The target is a DUF5615 domain-containing protein from the Microgenomates group, possibly just one domain of it.

Target sequence: MSLSTQRSKFLLDENVRVELANFLKSKNFDIKLAPKSVSDSTLALISKKEKRIFVTNDEDFVDCDRDTIFSLVWLRVPQNDAELLIKSFNKLLEEFSDFSGNFVVLEPNTWESSPLAE

Starting antibody Fv, with heavy (HC) and light (LC) chains each numbered sequentially: VH: QVQLVQSGAEVKKPGSSVKVSCKSSGGSLNTYSISWVRQAPGQGLDWMGGIIPKRGKTAYAQKFQGRVTISADIFSNTAYMELNSLTSEDTAVYFCAREDYGPTPLDSVVWGQGTTVTVSS VL: QSALTQPPAVSGTPGQRVTISCSGSDSNIGRGSMNWYQQFPGTAPKLLIYSNDMRSSVVPDRFSGSKSGTSASLAISGLQSEDEAEYYCAARRIILNTEVFGGGTQLTVL

In silico complex, binder last:
Amino acid sequence: MSLSTQRSKFLLDENVRVELANFLKSKNFDIKLAPKSVSDSTLALISKKEKRIFVTNDEDFVDCDRDTIFSLVWLRVPQNDAELLIKSFNKLLEEFSDFSGNFVVLEPNTWESSPLAE
Amino acid sequence: QVQLVQSGAEVKKPGSSVKVSCKSSGGSLNTYSISWVRQAPGQGLDWMGGIIPKRGKTAYAQKFQGRVTISADIFSNTAYMELNSLTSEDTAVYFCAREDYGPTPLDSVVWGQGTTVTVSS
Amino acid sequence: QSALTQPPAVSGTPGQRVTISCSGSDSNIGRGSMNWYQQFPGTAPKLLIYSNDMRSSVVPDRFSGSKSGTSASLAISGLQSEDEAEYYCAARRIILNTEVFGGGTQLTVL
Repeated sequence: MSLSTQRSKFLLDENVRVELANFLKSKNFDIKLAPKSVSDSTLALISKKEKRIFVTNDEDFVDCDRDTIFSLVWLRVPQNDAELLIKSFNKLLEEFSDFSGNFVVLEPNTWESSPLAE
Repeated sequence: QVQLVQSGAEVKKPGSSVKVSCKSSGGSLNTYSISWVRQAPGQGLDWMGGIIPKRGKTAYAQKFQGRVTISADIFSNTAYMELNSLTSEDTAVYFCAREDYGPTPLDSVVWGQGTTVTVSS
Repeated sequence: QSALTQPPAVSGTPGQRVTISCSGSDSNIGRGSMNWYQQFPGTAPKLLIYSNDMRSSVVPDRFSGSKSGTSASLAISGLQSEDEAEYYCAARRIILNTEVFGGGTQLTVL
């Protein structure tokens, strides 16, 4: 056996651009689209239980602790510019891999990370 | 067009307080963060603190911790900065600045016109 | 004393390229996002560069920003007399909602 490397898994919030979902699929990442009309606590639970990085435009998750959510990427890239979003996300993936227990904010062509609260 | 209009100039005595307002037109404060920055005569920019009105989250520069209070009123679309225990070293122009939370617009920071606060006995 | 160090003054002649340096630490520049501001006397600052190297709208493409490690730089090519102003770097910690300014650099166009 066996698998020597696991790729990151993502949970994409309802309002995340389809172009980003398609980009991640094209890179062979495992992605799950968030179910419609579920609570924030349910989304956090899916993230934690399935070890999926939750990707959202919504800042409501930024106070979640590491027992509540697996990982968070908060998108702060203009929603009308899919190319910039993909470029910025790709740069994040090239430069950062330590998602577990971390919160990432993504801006145009740059990112910042911090440990999730305890 | 988005504008930040600040309250007028103030002359204060040492030991008193000042509260500067910053009213936003064109959009709810609930979608922004607001920063307060001051500039003493002939000197550089000095970040005092900020607020995320939607979350009620504030942050303050260590230099001003304990003397400054930053708040926002979503109904009036107005942010406030109150500085207590004034000394002559607090004489400065006080600016508010606003930044979008959502998709970053090309002009991501909008500044108020500034409020001159003079502290003299 | 500012947590970010900028040279107090820089000069150049029209048409030249000048750079303004900004030095900090891992906790500000290293982990943060860099903005650059231009300020003319008696006015509010104007955003030139955000997110380390993104130009604000209406800002000429002869202005560019960069960041490496705990240092950042603003470059102005094709220098013009109207570029004479004070320039500030600022490091933002978006997650913490904090910002720190450099001491400012007076650019003189000779």

All structures and binding changes here are computed predictions rather than experimental observations.

How does LC Arg92Tyr + Ile95Asn, in CDR-L3, compare with the starting design?

Result: It ranks far worse, and the model cannot place it confidently. Originally, LC Arg92 sits near the like-charged target Arg76, while LC Ile95 rests against target Phe103, Val105, Glu112, Ser113 and Ser114. Polar asparagine probably suits this partly hydrophobic strand surface poorly, though either mutation could be responsible.

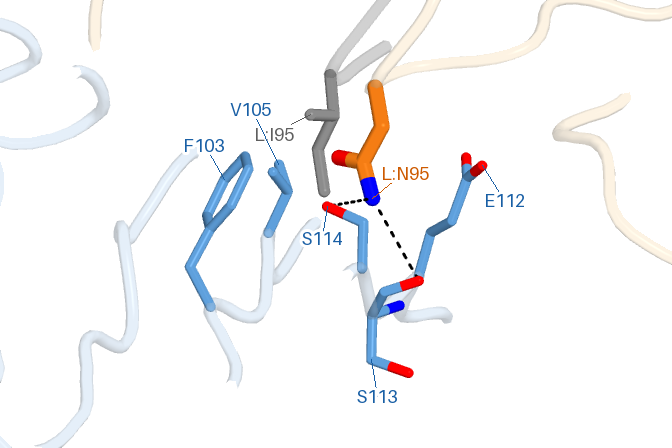
LC Ile95Asn near target Phe103, Val105 and Glu112 to Ser114, with the old side chain gray, the new one orange and target residues blue. In every panel, a dashed line is a polar contact in that particular model; the discussion ignores those that don't recur across predictions.

What does HC Arg55Tyr do in CDR-H2?

Result: The variant is predicted to bind worse. Arginine forms a salt bridge with target Asp63, whereas tyrosine lies against that residue and hydrogen-bonds to target Asp60. A neutral hydrogen bond seems a poor substitute for a positive charge on this acidic patch.

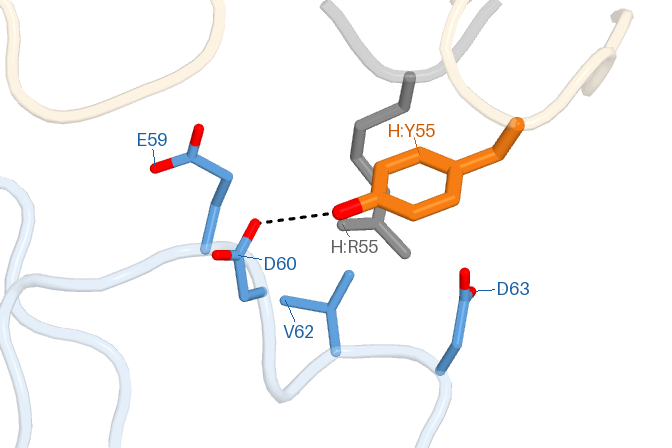
HC Arg55Tyr with target Glu59, Asp60, Val62 and Asp63.

What about HC Lys54Tyr, in the same loop?

Result: This mutation is predicted to be neutral and is not kept. Lysine's salt bridge with target Glu59 gives way to a glancing contact. New interactions may compensate: HC Tyr101 hydrogen-bonds to target Glu59 and leans on target Arg76, and LC Asp53 hydrogen-bonds to target Asn109.

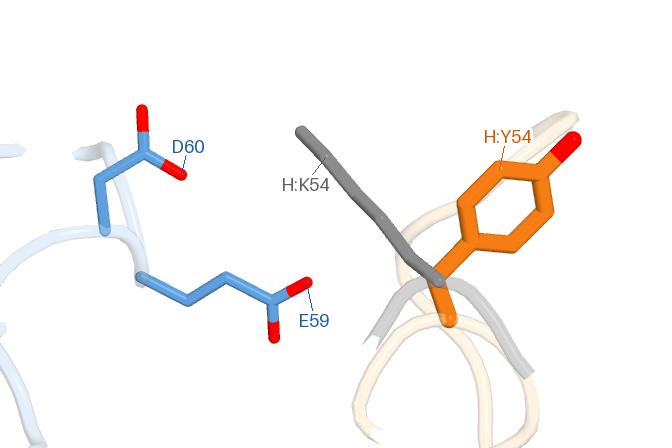
HC Lys54Tyr with target Glu59 and Asp60.

How does HC Thr104Pro + LC Ile95Pro fare?

Result: It ranks far worse, with no reliable binding pose. HC Thr104, in CDR-H3, has no lasting target contact, but LC Ile95 covers the strand surface around target Phe103 and Val105. Proline has less reach and restricts the backbone, so it could spoil that fit or distort either loop.

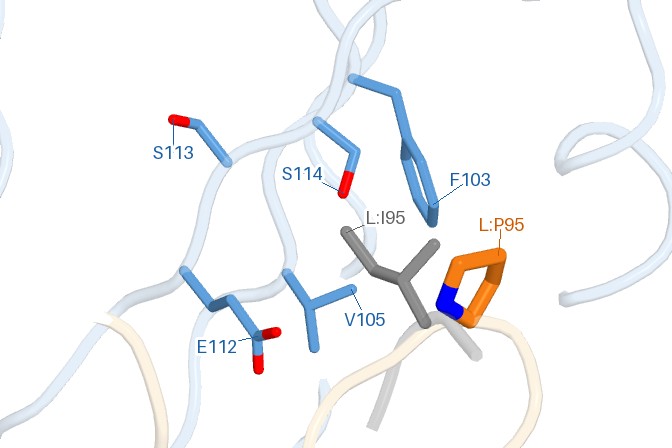
LC Ile95Pro with target Phe103, Val105 and Glu112 to Ser114.

What follows from HC Tyr101Gly + Gly102Ile in CDR-H3?

Result: The ranking is about the same, and the starting design stays. Removing the HC Tyr101 ring ends its packing against target Trp74. At HC 102, glycine grazes target Arg76, while isoleucine grazes target Asn57 and Glu59. Either the ring contributes little or the isoleucine offsets its loss.

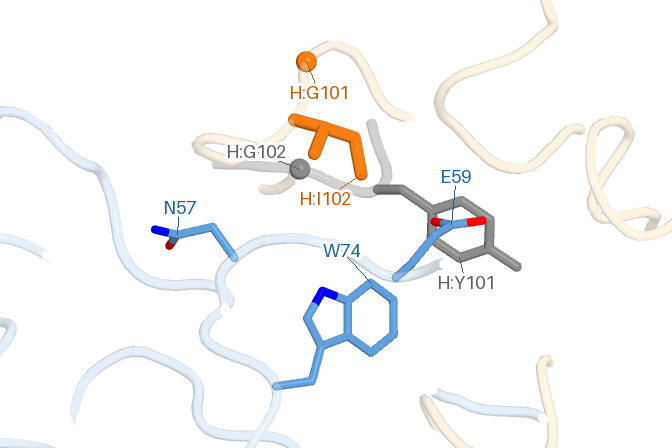
HC Tyr101Gly + Gly102Ile with target Asn57, Glu59 and Trp74, the old binder overlaid on the new pose.

What is the effect of LC Ile95Leu?

Result: Predicted binding is essentially unchanged, so isoleucine stays. Leucine covers the same target residues, including Phe103 and Val105. This surface appears to accept either branching pattern in a hydrophobic side chain of this size.

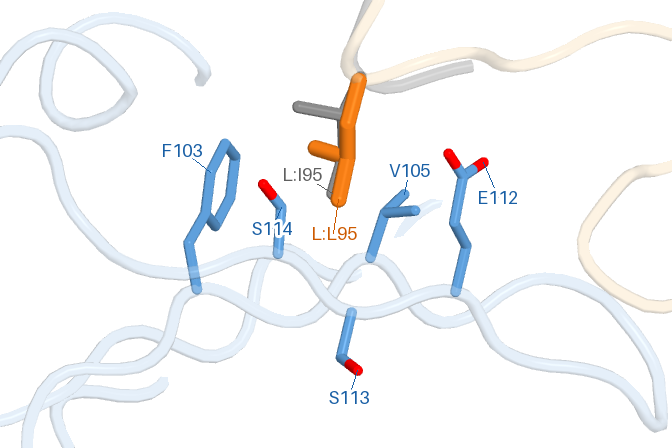
LC Ile95Leu with target Phe103, Val105 and Glu112 to Ser114.

How does HC Ser108Asn + LC Met34Val compare?

Result: It ranks better and becomes the best design so far. Neither position, in CDR-H3 and CDR-L1 respectively, touches the target consistently before or after, and LC Ser33 loses its hydrogen bond to target Glu107. The contacts do not explain the gain, which might come from how the loops are supported.

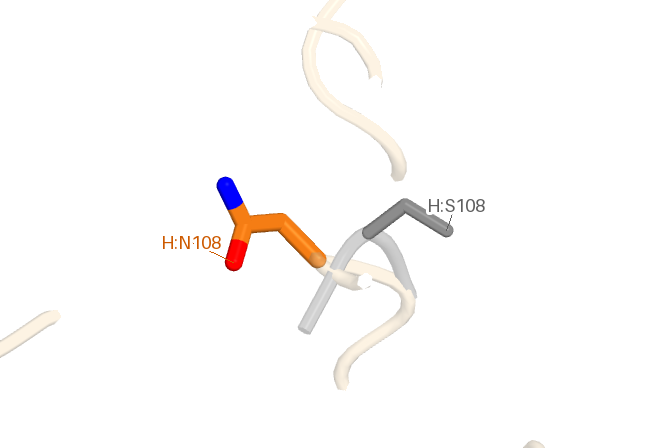
HC Ser108Asn, with the old binder overlaid on the new pose and no target residue near enough to draw.

Starting from that design, what does LC Ile94Gly do?

Result: The mutation is predicted to be strongly deleterious, leaving the pose uncertain. In CDR-L3, isoleucine packs against target Glu107 and its backbone hydrogen-bonds to target Glu112. Glycine removes the packing surface and may make the loop too flexible to hold that bond.

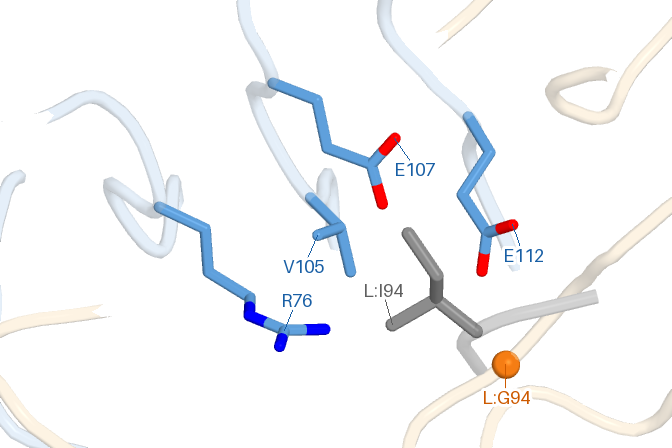
LC Ile94Gly with target Arg76, Val105, Glu107 and Glu112.

What happens with HC Asp100Pro + LC Arg31Gln?

Result: The pair is predicted to bind better, and both mutations are carried forward. HC Asp100 only brushes target Arg76 in the preceding design, while proline makes a backbone hydrogen bond to it, although HC Glu99 loses its salt bridge there. In CDR-L1, arginine skims target Glu112, and glutamine skims both it and target Trp111. Proline may steady CDR-H3, but neither mutation is tested alone.

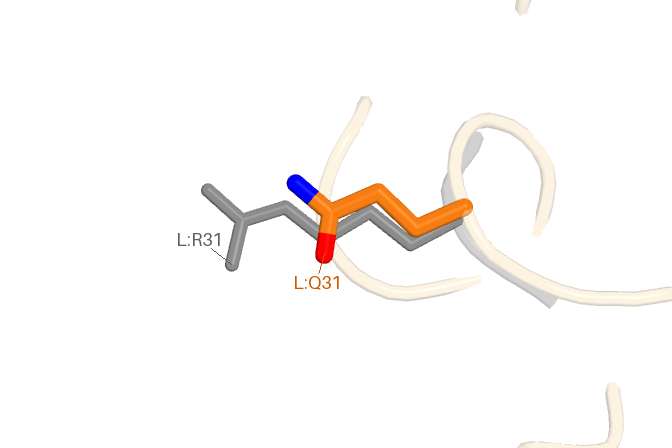
LC Arg31Gln, with no target residue close enough to show.

How does CDR-L2 respond to LC Ser51Ala + Asp53Pro?

Result: This variant ranks worse than the best design so far. Alanine keeps serine's contact with target Pro108 but lacks the hydroxyl that bonds to target Glu107. Proline gives up aspartate's faint contact with target Asn109. LC Ser33 regains its hydrogen bond to target Glu107, apparently too little to offset the lost polar contacts or a stiffer loop.

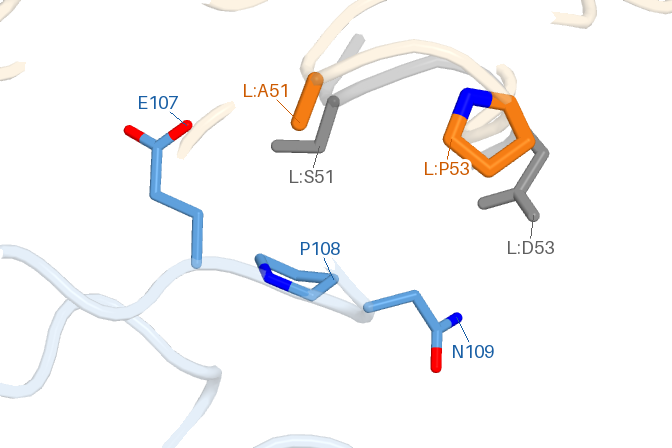
LC Ser51Ala + Asp53Pro with target Glu107, Pro108 and Asn109.

What does LC Asp53Glu do on its own?

Result: It is predicted to be beneficial and joins the best design so far. Aspartate scarcely reaches target Asn109, whereas glutamate lies against it and forms a hydrogen bond. The charge is the same, so the extra methylene probably helps by bringing the carboxylate within reach of the amide.

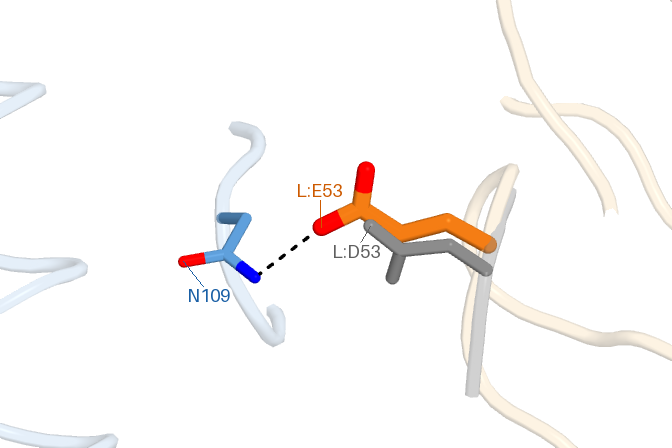
LC Asp53Glu with target Asn109.

Where does HC Pro100Val + LC Ile95Phe rank?

Result: It ranks far worse. Phenylalanine retains isoleucine's strand contacts and backbone hydrogen bond to target Glu112. Valine makes a backbone hydrogen bond to target Arg76, which proline only grazes in this comparison, but HC Tyr101 loses its own. LC Arg92 gains a salt bridge with target Glu107, and LC Ile94 meets target Val105. These contacts hardly explain the drop; aromatic bulk or lost proline rigidity may matter.

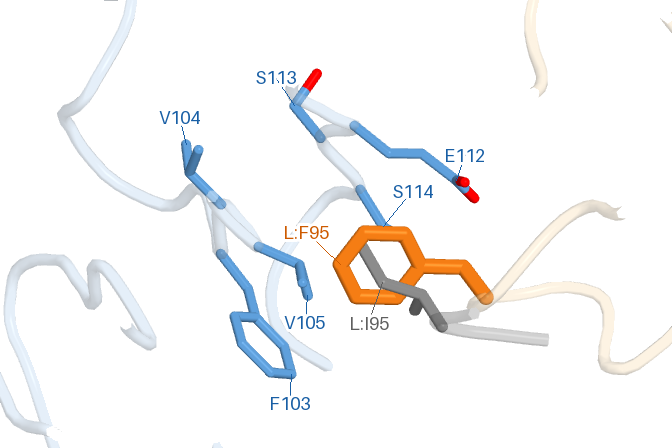
LC Ile95Phe with target Phe103 to Val105 and Glu112 to Ser114.

What is the outcome of HC Gly102Pro + LC Arg93Tyr?

Result: Predicted binding is far worse. In CDR-L3, tyrosine replaces arginine's salt bridge to target Glu112 with a marginal contact. Proline, like glycine, skims target Glu59, and also brushes target Trp74. Despite some new packing nearby, HC Lys54 loses a salt bridge with target Asp60, and HC Tyr101 its backbone hydrogen bond to target Arg76. Both the lost charge and a reshaped CDR-H3 are plausible causes.

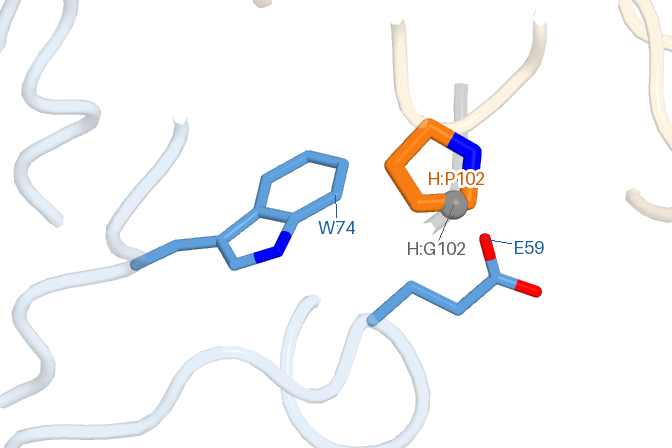
HC Gly102Pro with target Glu59 and Trp74.

How does LC Ser51Lys + Leu96Ile perform?

Result: The pair is predicted to be strongly deleterious. Lysine turns serine's hydrogen bond with target Glu107 into a salt bridge, but brings positive charge near target Arg76. HC Leu106 also stops packing against both residues, which suggests crowding. LC 96, in CDR-L3, makes only a faint contact with target Glu112 either way.

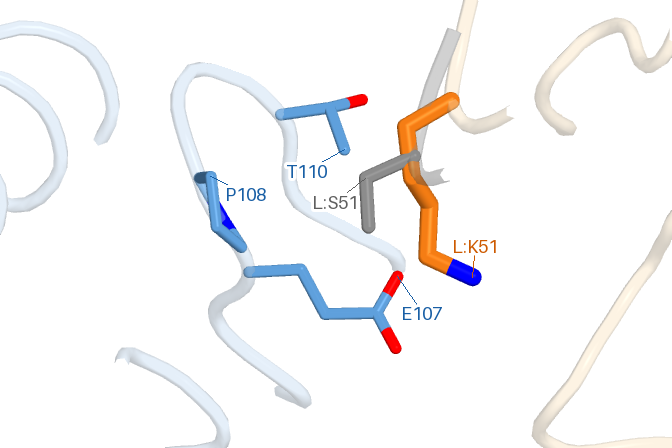
LC Ser51Lys with target Glu107, Pro108 and Thr110.

What does HC Gly102Asn + LC Ser51Tyr do?

Result: It ranks far worse. Asparagine trades glycine's slight contact with target Glu59 for a hydrogen bond to the backbone of target Asn57. Tyrosine loses serine's bond to target Glu107, but hydrogen-bonds to target Arg76 and packs against Arg76, Glu107 and Pro108. HC Glu99 regains its salt bridge, yet HC Leu106 again loses its packing and LC Ile94 leaves target Glu107. A large residue at LC 51 may displace more useful contacts than it adds, though the partner mutations could contribute.

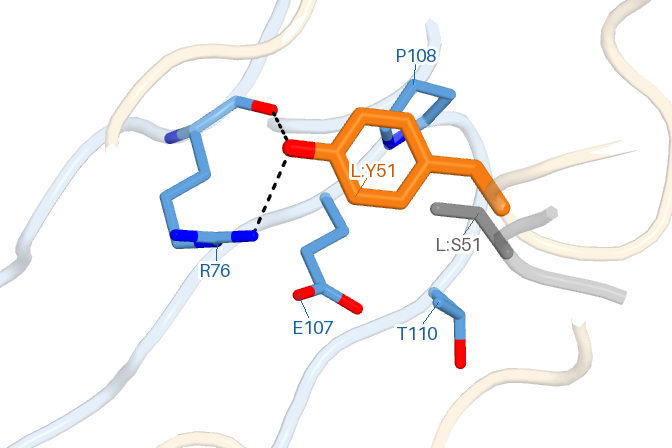
LC Ser51Tyr with target Arg76, Glu107, Pro108 and Thr110.

The best design overall carries HC Asp100Pro + Ser108Asn and LC Arg31Gln + Met34Val + Asp53Glu. It ranks far better than the start, with a confidently predicted interface.

Final sequence: VH: QVQLVQSGAEVKKPGSSVKVSCKSSGGSLNTYSISWVRQAPGQGLDWMGGIIPKRGKTAYAQKFQGRVTISADIFSNTAYMELNSLTSEDTAVYFCAREPYGPTPLDNVVWGQGTTVTVSS VL: QSALTQPPAVSGTPGQRVTISCSGSDSNIGQGSVNWYQQFPGTAPKLLIYSNEMRSSVVPDRFSGSKSGTSASLAISGLQSEDEAEYYCAARRIILNTEVFGGGTQLTVL

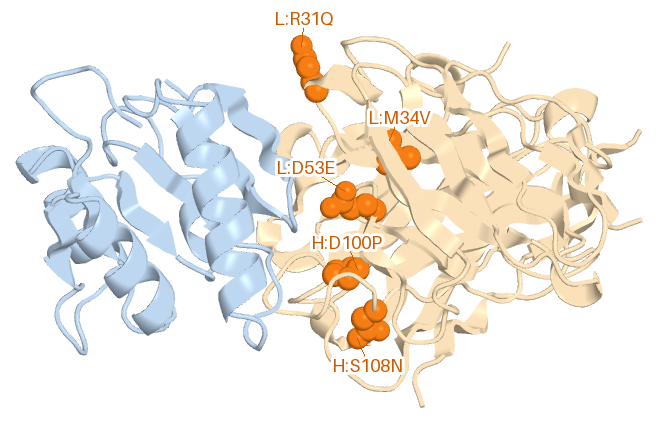
The final complex, with the target pale blue, the binder pale orange and side chains that differ from the start as orange spheres.

For this target, the predictions favor a CDR-L3 with a substantial side chain at LC 94, where isoleucine meets target Arg76 and Glu107, and isoleucine or leucine at LC 95, against target Phe103 and Val105. Both backbones hydrogen-bond to target Glu112, which also pairs with LC Arg93.

In CDR-L2, they favor a small hydroxyl at LC 51 for target Glu107, leaving room for HC Leu106, and glutamate at LC 53 for target Asn109. LC Asn52 and Met54 meet target Thr110 and Pro108, but are untested. On the heavy chain, positive charge at HC 55 suits target Asp63, while HC 54 and 101 appear more tolerant. The retained HC Pro100, HC Asn108, LC Gln31 and LC Val34 are supported only as pairs.

The clearest mutations to avoid are LC Ile94Gly and HC Arg55Tyr. Paired variants also caution against asparagine, proline or phenylalanine at LC 95, replacing LC Ser51 or Arg93, and proline or asparagine at HC 102. Extra contacts alone do not ensure better predicted binding, especially when existing ones are displaced.